# Designing a minibinder against a PilT domain-containing protein

The target is a PilT domain-containing protein from Chromatiaceae.

Target sequence: MNPPLKTLFDISVLVDALTNAEHPAPESSAALTLAATGHITGYVCAATIESLHDLLARTHGYPGASAKLSALRAMLEIAPVDAEVIDSAMGLGWRYFDDALIHECARVNGLDRVISLNAPDFDAATLPVLAPGELLRQVQAAAA

Starting minibinder: GVEELRKEVEEVLAGLDEDVKDIKELEAEIEALMKIDMKIIMAQVETKKKVGETKDKKKKKEYKDAAKELLAMLMATIKAAKEKRKRLEEAEAQ

Backbone model:
């Protein structure tokens, strides 16, 4: 049995999963559940945490944001951002630095793939970048 | 549907041996729990999509109730898997 693949969640998936209580984001939420159940080893980039807290606090207040981040940290590991990650991301010269940072955070830390709602924006990616539905289908096939 | 999955979940949970100490048997139980919780996850995705797509209030409530049942099933399998992983760690430490 193969070990669970190391998957980096970008902010688009996390916001979609954590902020749409009235209109749930079933595939983004299910992707987090895959991490919680051990079907994947889930990661979030260290730089993403601050941005996510800011977004969650605007919609849920500081206590609500803290609660959601605590729940997230129970499901996901942190992928660190050091000088190598930043220098490598800057070296790509991509149009969107945030996408380059996420991609290089995954690559430099030896992760297997990125999950994003904006997968097409990663045209120059050297790692697989999957939409949540694609991730679910791949994990389901491997579990069969 | 959800009814058939509920029966499958109940069968897997009922088949767990509270007294099992063998590492290979514990691993097999954990694997069975992970296979069934994957089915629950996929069913929950489909059911939640139907909640968003359905305009009939009665049908929408039925899908919401099914989603609650699927969540309860998922939490039960997660709890069982956590217990078996703890037992596996204890067995490996000996």
């Amino acid at each position: 049995m193969n070990p669970p693949l190391k998957t980096l969640f970008d902010i688009s998936v996390l916001v979609d999963a954590l902020t749409n209580a009235e209109h749930p984001a079933p595939e983004s939420s299910a992707a987090l559940t895959l991490a919680a159940t051990g079907h994947i080893t889930g990661y979030v980039c260290a730089a993403t945490i601050e941005s996510l807290h800011d977004l969650l606090a605007r919609t849920h207040g500081y206590p609500g944001a803290s609660a959601k981040l605590s729940a997230l940290r129970a499901m996901l590991e942190i992928a660190p951002v050091d000088a190598e990650v930043i220098d490598s991301a800057m070296g790509l010269g991509w149009r969107y630095f945030d996408d380059a940072l996420i991609h290089e955070c995954a690559r430099v830390n030896g992760l297997d793939r990125v999950i994003s709602l904006n997968a097409p924006d990663f045209d120059a990616a050297t790692l697989p970048v999957l939409a949540p539905g694609e991730l679910l289908r791949q994990v389901q096939a491997a579990a069969a | 549907g959800v009814e058939e999955l509920r029966k499958e979940v109940e069968e897997v949970l009922a088949g767990l041996d509270e007294d099992v100490k063998d590492i290979k048997e514990l691993e097999a139980e954990i694997e069975a729990l992970m296979k069934i919780d994957m089915k629950i996850i996929m069913a929950q995705v489909e059911t939640k999509k139907k909640v968003g797509e359905t305009k009939d209030k009665k049908k929408k409530k039925e899908y919401k109730d099914a989603a609650k049942e699927l969540l309860a099933m998922l939490m039960a399998t997660i709890k069982a898997a956590k217990e078996k992983r703890k037992r596996l760690e204890e067995a490996e430490a000996q």

Every structure and outcome described here is a computer prediction, and none comes from a laboratory measurement.

## Binder helix 2 and the target's H39 loop

The first step, I23P, leaves predicted binding essentially unchanged. Position 23 lies in the binder's helix 2, and neither isoleucine nor proline keeps up a contact with the target there. Proline usually disrupts a helix because it cannot donate a backbone hydrogen bond, but any distortion here seems not to matter to the interface. The starting design remains the reference, the best design so far, on which each new swap is made and against which it is judged.

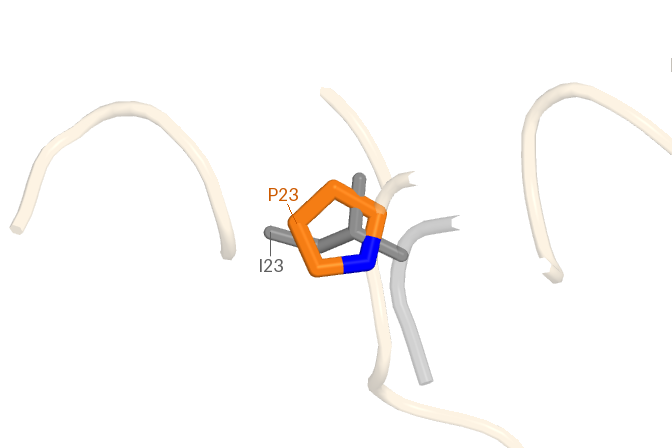
The binder's I23P swap, with no target residue near enough to draw; in the close-ups, the old side chain is gray, the new one orange and target residues blue. Each close-up shows one of several predicted models, with close polar atoms joined by dashes; the discussion ignores those that don't recur across predictions.

With M34A, predicted binding is much weaker. In the reference, M34 of helix 2 rests against H39, in a loop of the target, and a backbone hydrogen bond also links the two. With alanine, the binder can no longer be placed reliably on the target. Alanine suits a helix well, so the likely problem is the loss of the long side chain that covers the histidine ring. M34 stays.

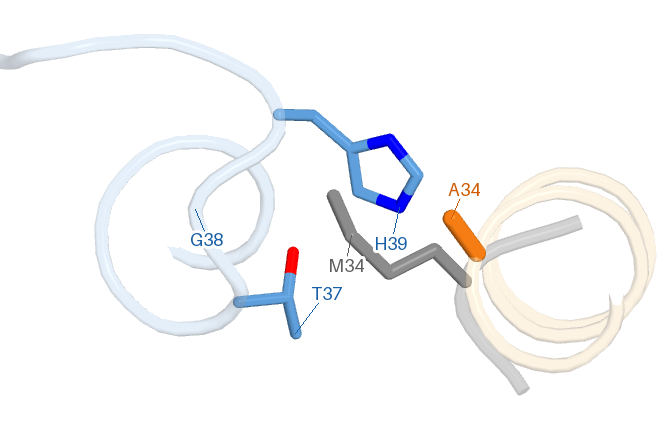
The binder's M34A swap beside target T37, G38 and H39.

One helical turn along, M38Q is expected to hurt severely. The binder's M38 nestles among target L34, H39, V139 and Q140, bridging parts of the target that are far apart in sequence. The glutamine variant has no dependable binding arrangement, so its contacts cannot be read. Glutamine is about as long as methionine but ends in a polar amide, which suggests that this site needs nonpolar character as well as reach.

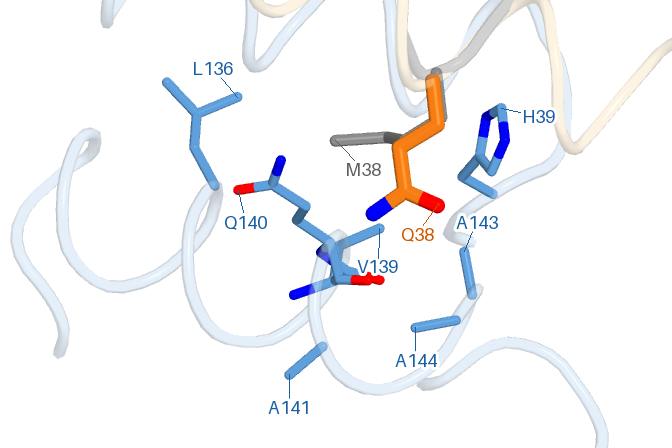
The binder's M38Q swap, with the variant laid onto the earlier design's pose, near target H39, L136, V139, Q140 and A143.

The next step combines L13T + M38K + V45D + K49E, and predicted binding falls sharply. In the reference, L13 of helix 1 has no lasting target contact, M38 fills the site just described, V45 leans on target P26, and K49 touches P26 while forming a salt bridge with target E27. The variant again has no trustworthy placement. Plausible causes include a charge in the M38 site and two new acids near E27, but the swaps arrive together and none can be singled out. All four are discarded.

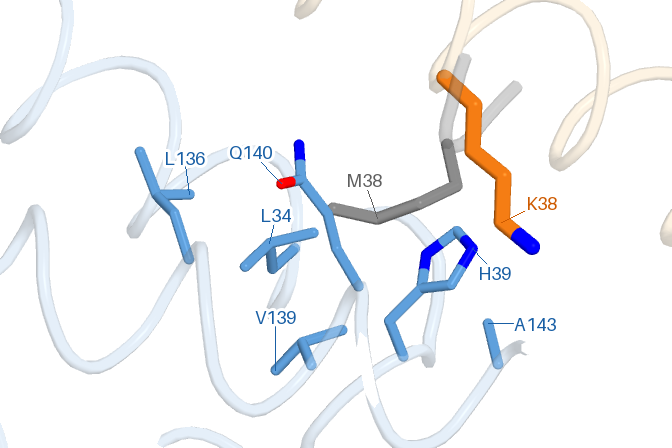
The binder's M38K swap, one of this step's changes, among target L34, H39, L136, V139, Q140 and A143.

## The patch around target P26 and E27

K49N is predicted to diminish binding. The binder's lysine offers a hydrocarbon stem to target P26 and a positive tip to E27, whereas the short, neutral asparagine only grazes P26 and makes no salt bridge. Farther along the helix, binder D37 gains a hydrogen bond to target T37, and binder M34 and I41 pick up G38 and L34. However, M34 loses its backbone hydrogen bond to H39, and M38 loses Q140. The missing charge pair is the simplest explanation for the decline.

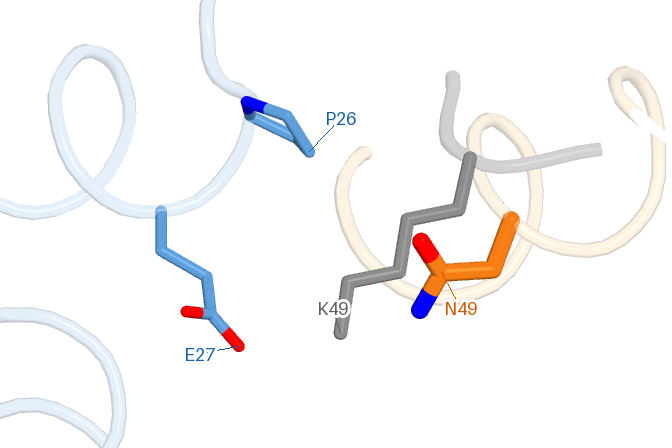
The binder's K49N swap next to target P26 and E27.

Predicted binding is also reduced by K49D. Aspartate is short and carries the same charge as target E27, and it keeps neither of the lysine's contacts. Binder D37 and I41 make the same gains as in the previous step, and M75 comes to touch target T37 while I78 leaves it. These adjustments apparently cannot replace a long, positive side chain at position 49, so the lysine is retained.

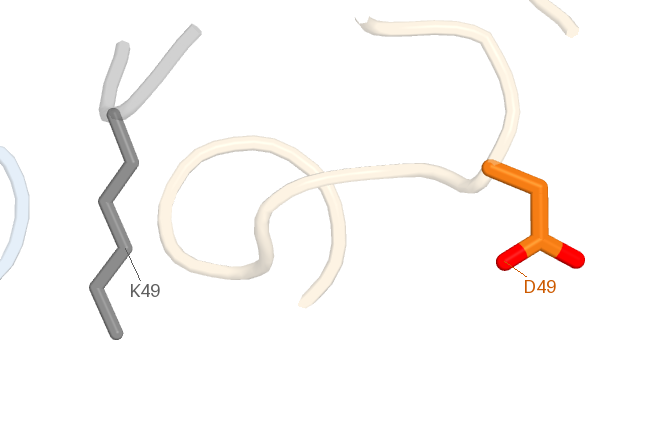
The binder's K49D swap, with the old binder laid onto the new pose and no target residue close enough to draw.

At the neighboring position, K48S is expected to help. K48 lies against target P26 but, unlike K49, has no salt bridge. Serine only brushes P24 and P26, so the gain does not come from any obvious new interaction. One possibility is that a long, flexible lysine costs more to confine at this edge than its contact repays. Adjacent lysines can evidently have very different worth, and the K48S design becomes the reference.

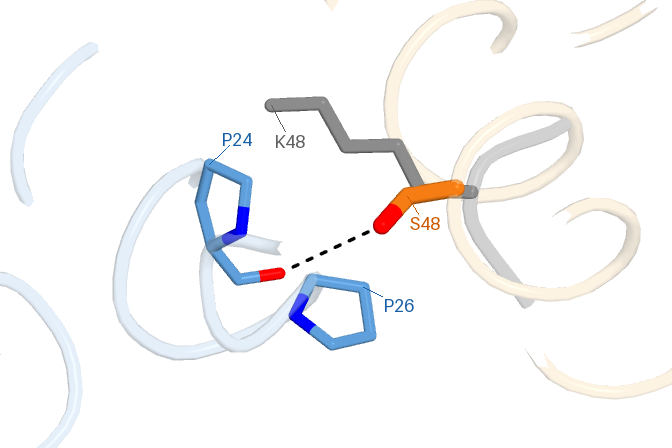
The binder's K48S swap near target P24 and P26.

## Around target T33, T37 and Q140

L74T makes predicted binding far weaker. L74, in the binder's helix 3, sits against target T33, and the smaller threonine no longer holds that contact. Binder D37 gains hydrogen bonds to target T37 and H39, without rescuing the design. Threonine is more polar than leucine and less favorable in a helix, so it may weaken both the contact with T33 and the binder's own structure.

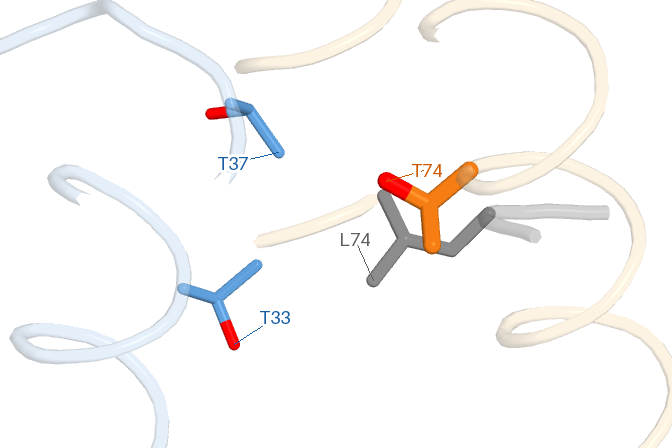
The binder's L74T swap opposite target T33 and T37.

Back on helix 2, M42N is predicted to diminish binding greatly. The binder's M42 lies along target Q140, and asparagine hardly reaches it. A polar partner might seem natural for glutamine, but glutamine also has a nonpolar stem, and this one lies near target L136 and V139. Methionine probably serves by covering that surface, and it is kept.

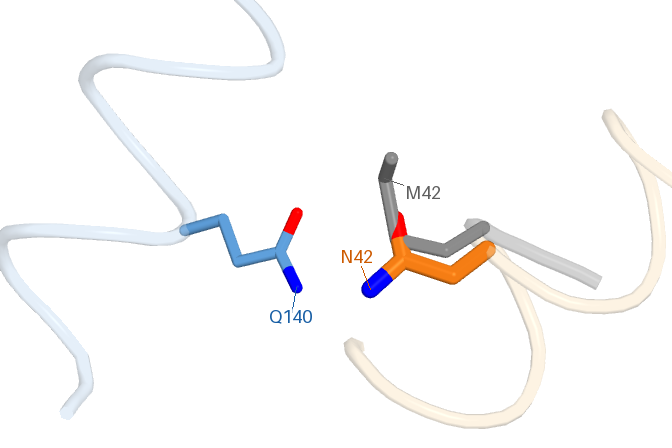
The binder's M42N swap beside target Q140.

D37Q improves predicted binding. In the current reference, binder D37 contacts target T37 alone. Glutamine keeps that contact and extends to H39, although binder R85 gives up a hydrogen bond to the backbone of T37. The extra methylene probably provides the reach, and a neutral amide is easier than a carboxylate to shield from water. D37Q joins K48S in the new reference.

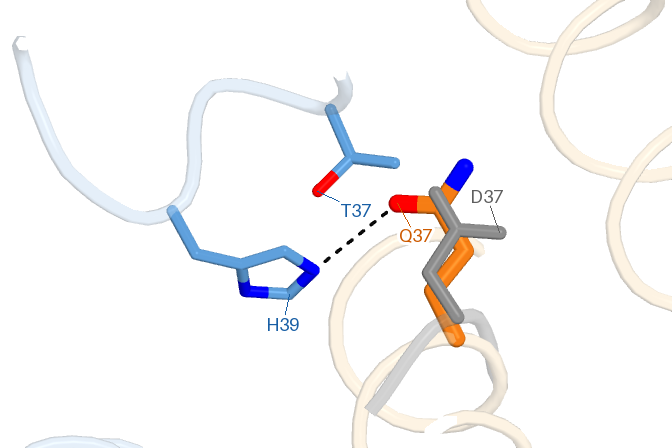
The binder's D37Q swap with target T37 and H39.

After E29Q, predicted binding is much reduced. Position 29 of helix 2 has no persistent target contact with either side chain, yet the interface shifts. Binder M38 trades Q140 for H39, M42 gains L136, K49 loses its contact with P26, and I78 comes away from target T37. The contacts do not explain why so mild a swap has so large an effect. E29 stays in the reference at this step.

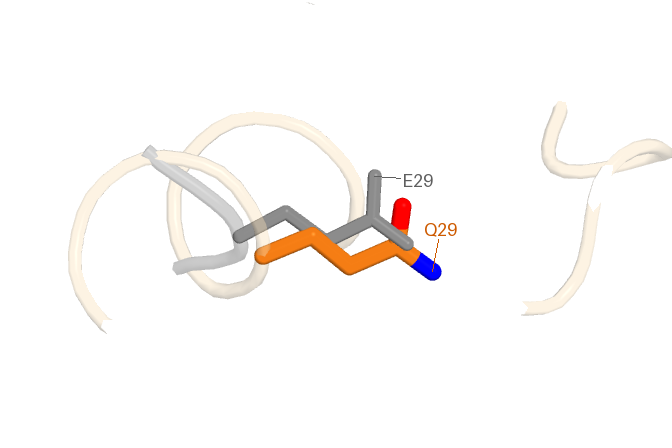
The binder's E29Q swap, with no target residue within drawing range.

L74Y is expected to hurt. In this reference, binder L74 only skims target T33 and T37, and tyrosine presses against both. Binder M34, M38 and M42 also gain contacts, with G38, H39 and L136 respectively, but I78 loses T37. The bulky ring may be displacing its neighbor one turn along helix 3. Whatever the cause, touching more of the target does not guarantee a better design.

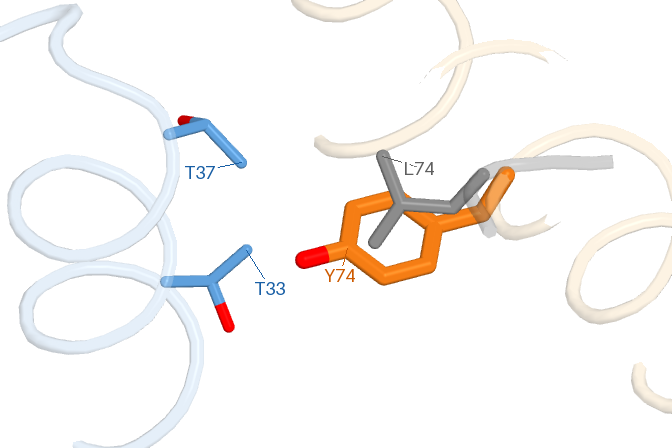
The binder's L74Y swap against target T33 and T37.

Predicted binding is likewise weaker with V45Y. The binder's valine contacts target P26, while tyrosine spreads across P26, E27 and L136, and binder E31 picks up target M1. At the same time, the salt bridge between K49 and E27 disappears. The ring plausibly intrudes on the space that this pair needs, which would agree with the earlier losses at position 49. V45 is left in place.

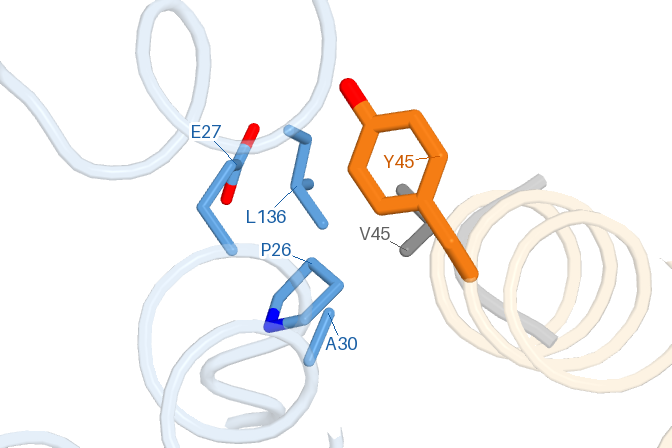
The binder's V45Y swap among target P26, E27, A30 and L136.

The swap M42S brings a large drop in predicted binding. Serine forms a hydrogen bond to target Q140 where methionine lay against it, and binder M38 gains a contact with H39. An exposed hydrogen bond often earns little, since water could satisfy both partners anyway. Together with M42N, this suggests that position 42 needs length and nonpolar surface more than a polar match.

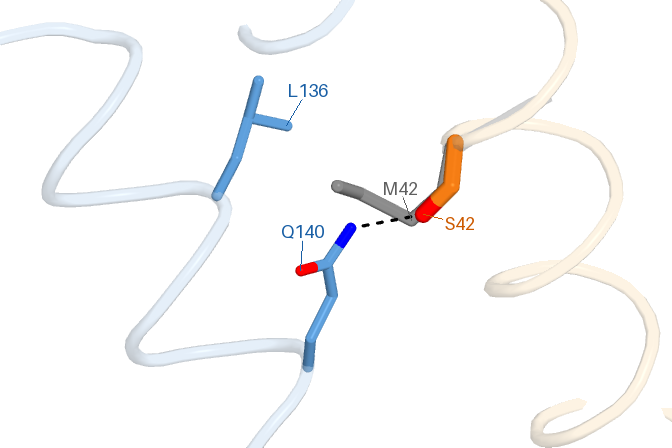
The binder's M42S swap near target L136 and Q140.

With E29Q + L74I + I78N + A91I, predicted binding is stronger. On helix 3, I74 settles against target T33, which leucine only skimmed, and N78 keeps the contact with target T37 that isoleucine made. Positions 29 and 91 have no sustained target contact before or after. On helix 2, M38 adds H39 and A143 and M42 adds L136, while V45 leaves P26.

The closer seating of the two methionines may underlie the gain, but no single swap can take the credit. E29Q was strongly unfavorable alone, so its effect either depends on its companions or is outweighed by them. All four swaps are carried into the new reference.

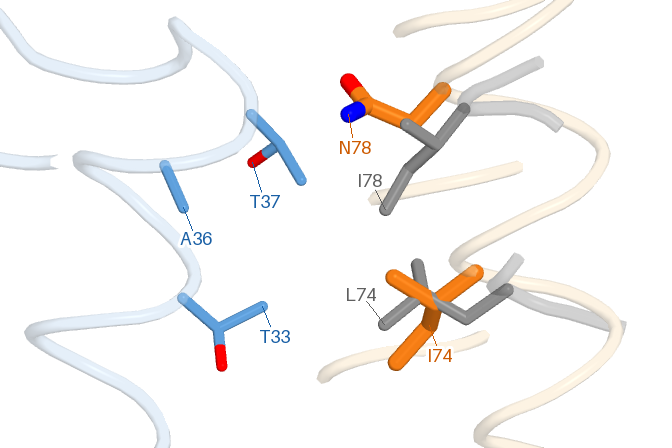
The binder's L74I and I78N swaps facing target T33, A36 and T37.

## Across the face, from target E27 to A143

K49E, made this time on its own, reduces predicted binding. The reference's K49 touches target P26 and E27 and forms the salt bridge with the latter. Glutamate instead puts a negative charge close to E27, turning attraction into likely repulsion. Asparagine, aspartate and glutamate all do worse here, which points to the positive charge as the feature to keep.

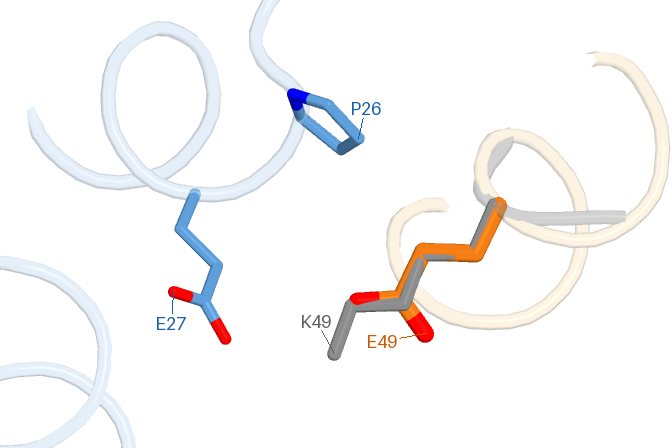
The binder's K49E swap by target P26 and E27.

R85I makes no appreciable difference to predicted binding. R85, on helix 3, has only a glancing contact with target T37, and isoleucine has no regular contact at all. Exchanging a charged side chain for a nonpolar one to so little effect suggests that the position is peripheral in this design. The reference keeps R85.

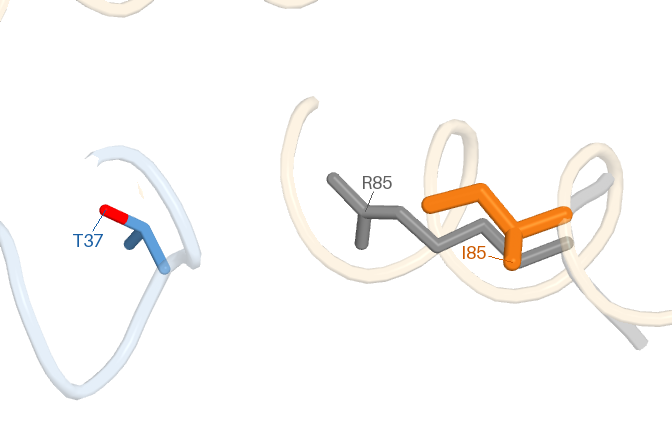
The binder's R85I swap near target T37.

M38F is predicted to diminish binding. Phenylalanine preserves the methionine's contacts with target L34, H39, V139 and Q140 but misses A143, and the neighboring binder M42 loses Q140. The decline is milder than with glutamine in the starting design, consistent with a site that prefers nonpolar side chains. Shape seems to count as well, since a rigid ring cannot bend to fit as methionine can.

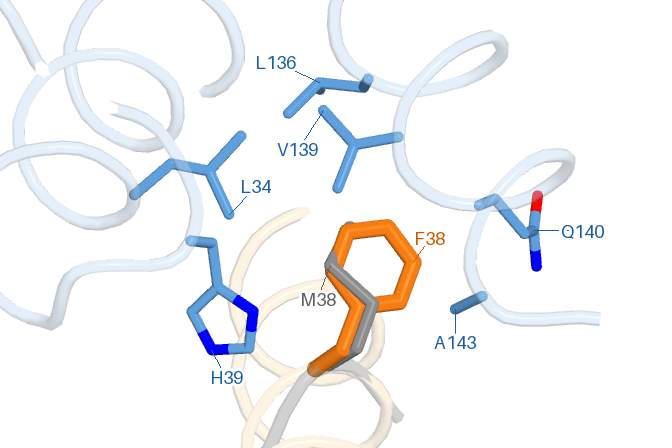
The binder's M38F swap among target L34, H39, L136, V139, Q140 and A143.

With I74E, predicted binding is weaker. Glutamate still lies against target T33, but it brings a charge where isoleucine offered only hydrocarbon. Elsewhere, binder Q37 exchanges its hydrogen bond to H39 for a simple side-by-side contact, M38 loses A143, and M34 gains a backbone hydrogen bond to H39. Taken with threonine and tyrosine, the result suggests that position 74 prefers a medium-sized aliphatic side chain. I74 stays.

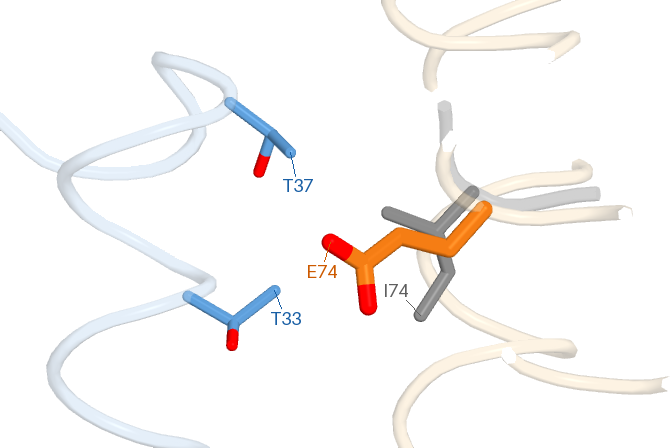
The binder's I74E swap opposite target T33 and T37.

## The complete interface

The best design overall carries E29Q + D37Q + K48S + L74I + I78N + A91I. Its predicted binding is much stronger than that of the starting design, and its interface is modelled with confidence.

Final minibinder: GVEELRKEVEEVLAGLDEDVKDIKELEAQIEALMKIQMKIIMAQVETSKKVGETKDKKKKKEYKDAAKELLAMIMATNKAAKEKRKRLEEIEAQ

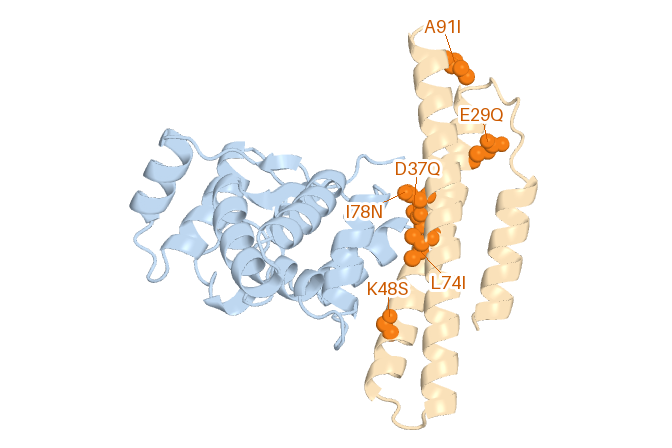
The whole final complex, with the target in pale blue, the binder in pale orange and the side chains that differ from the start as orange spheres.

The predictions favor a binder whose helix 2 presents long, flexible, nonpolar side chains to the target. M34 covers target H39, M38 fits among L34, H39, V139, Q140 and A143, and M42 lies across L136 and Q140. Binder I41 adds contacts with T33 and L34, though it was never varied. Beside these, neutral glutamine is preferred to aspartate at position 37, where it touches target T37 and hydrogen-bonds to H39.

At the P26 and E27 patch, the predictions favor lysine at binder position 49 for the salt bridge, with a small serine at 48. On helix 3, they favor a medium-sized aliphatic residue at 74 facing target T33. N78 is accommodated against T37, although it and I74 were introduced only as part of a group.

They disfavor shortening M34, placing polar residues at 38 or 42, and putting an acid or asparagine at 49. Threonine and glutamate at 74 also fare poorly, as do aromatic rings at 38, 45 and 74, even where a ring touches more of the target. Across this surface, the predictions reward side chains that fit closely while leaving their neighbors' interactions intact.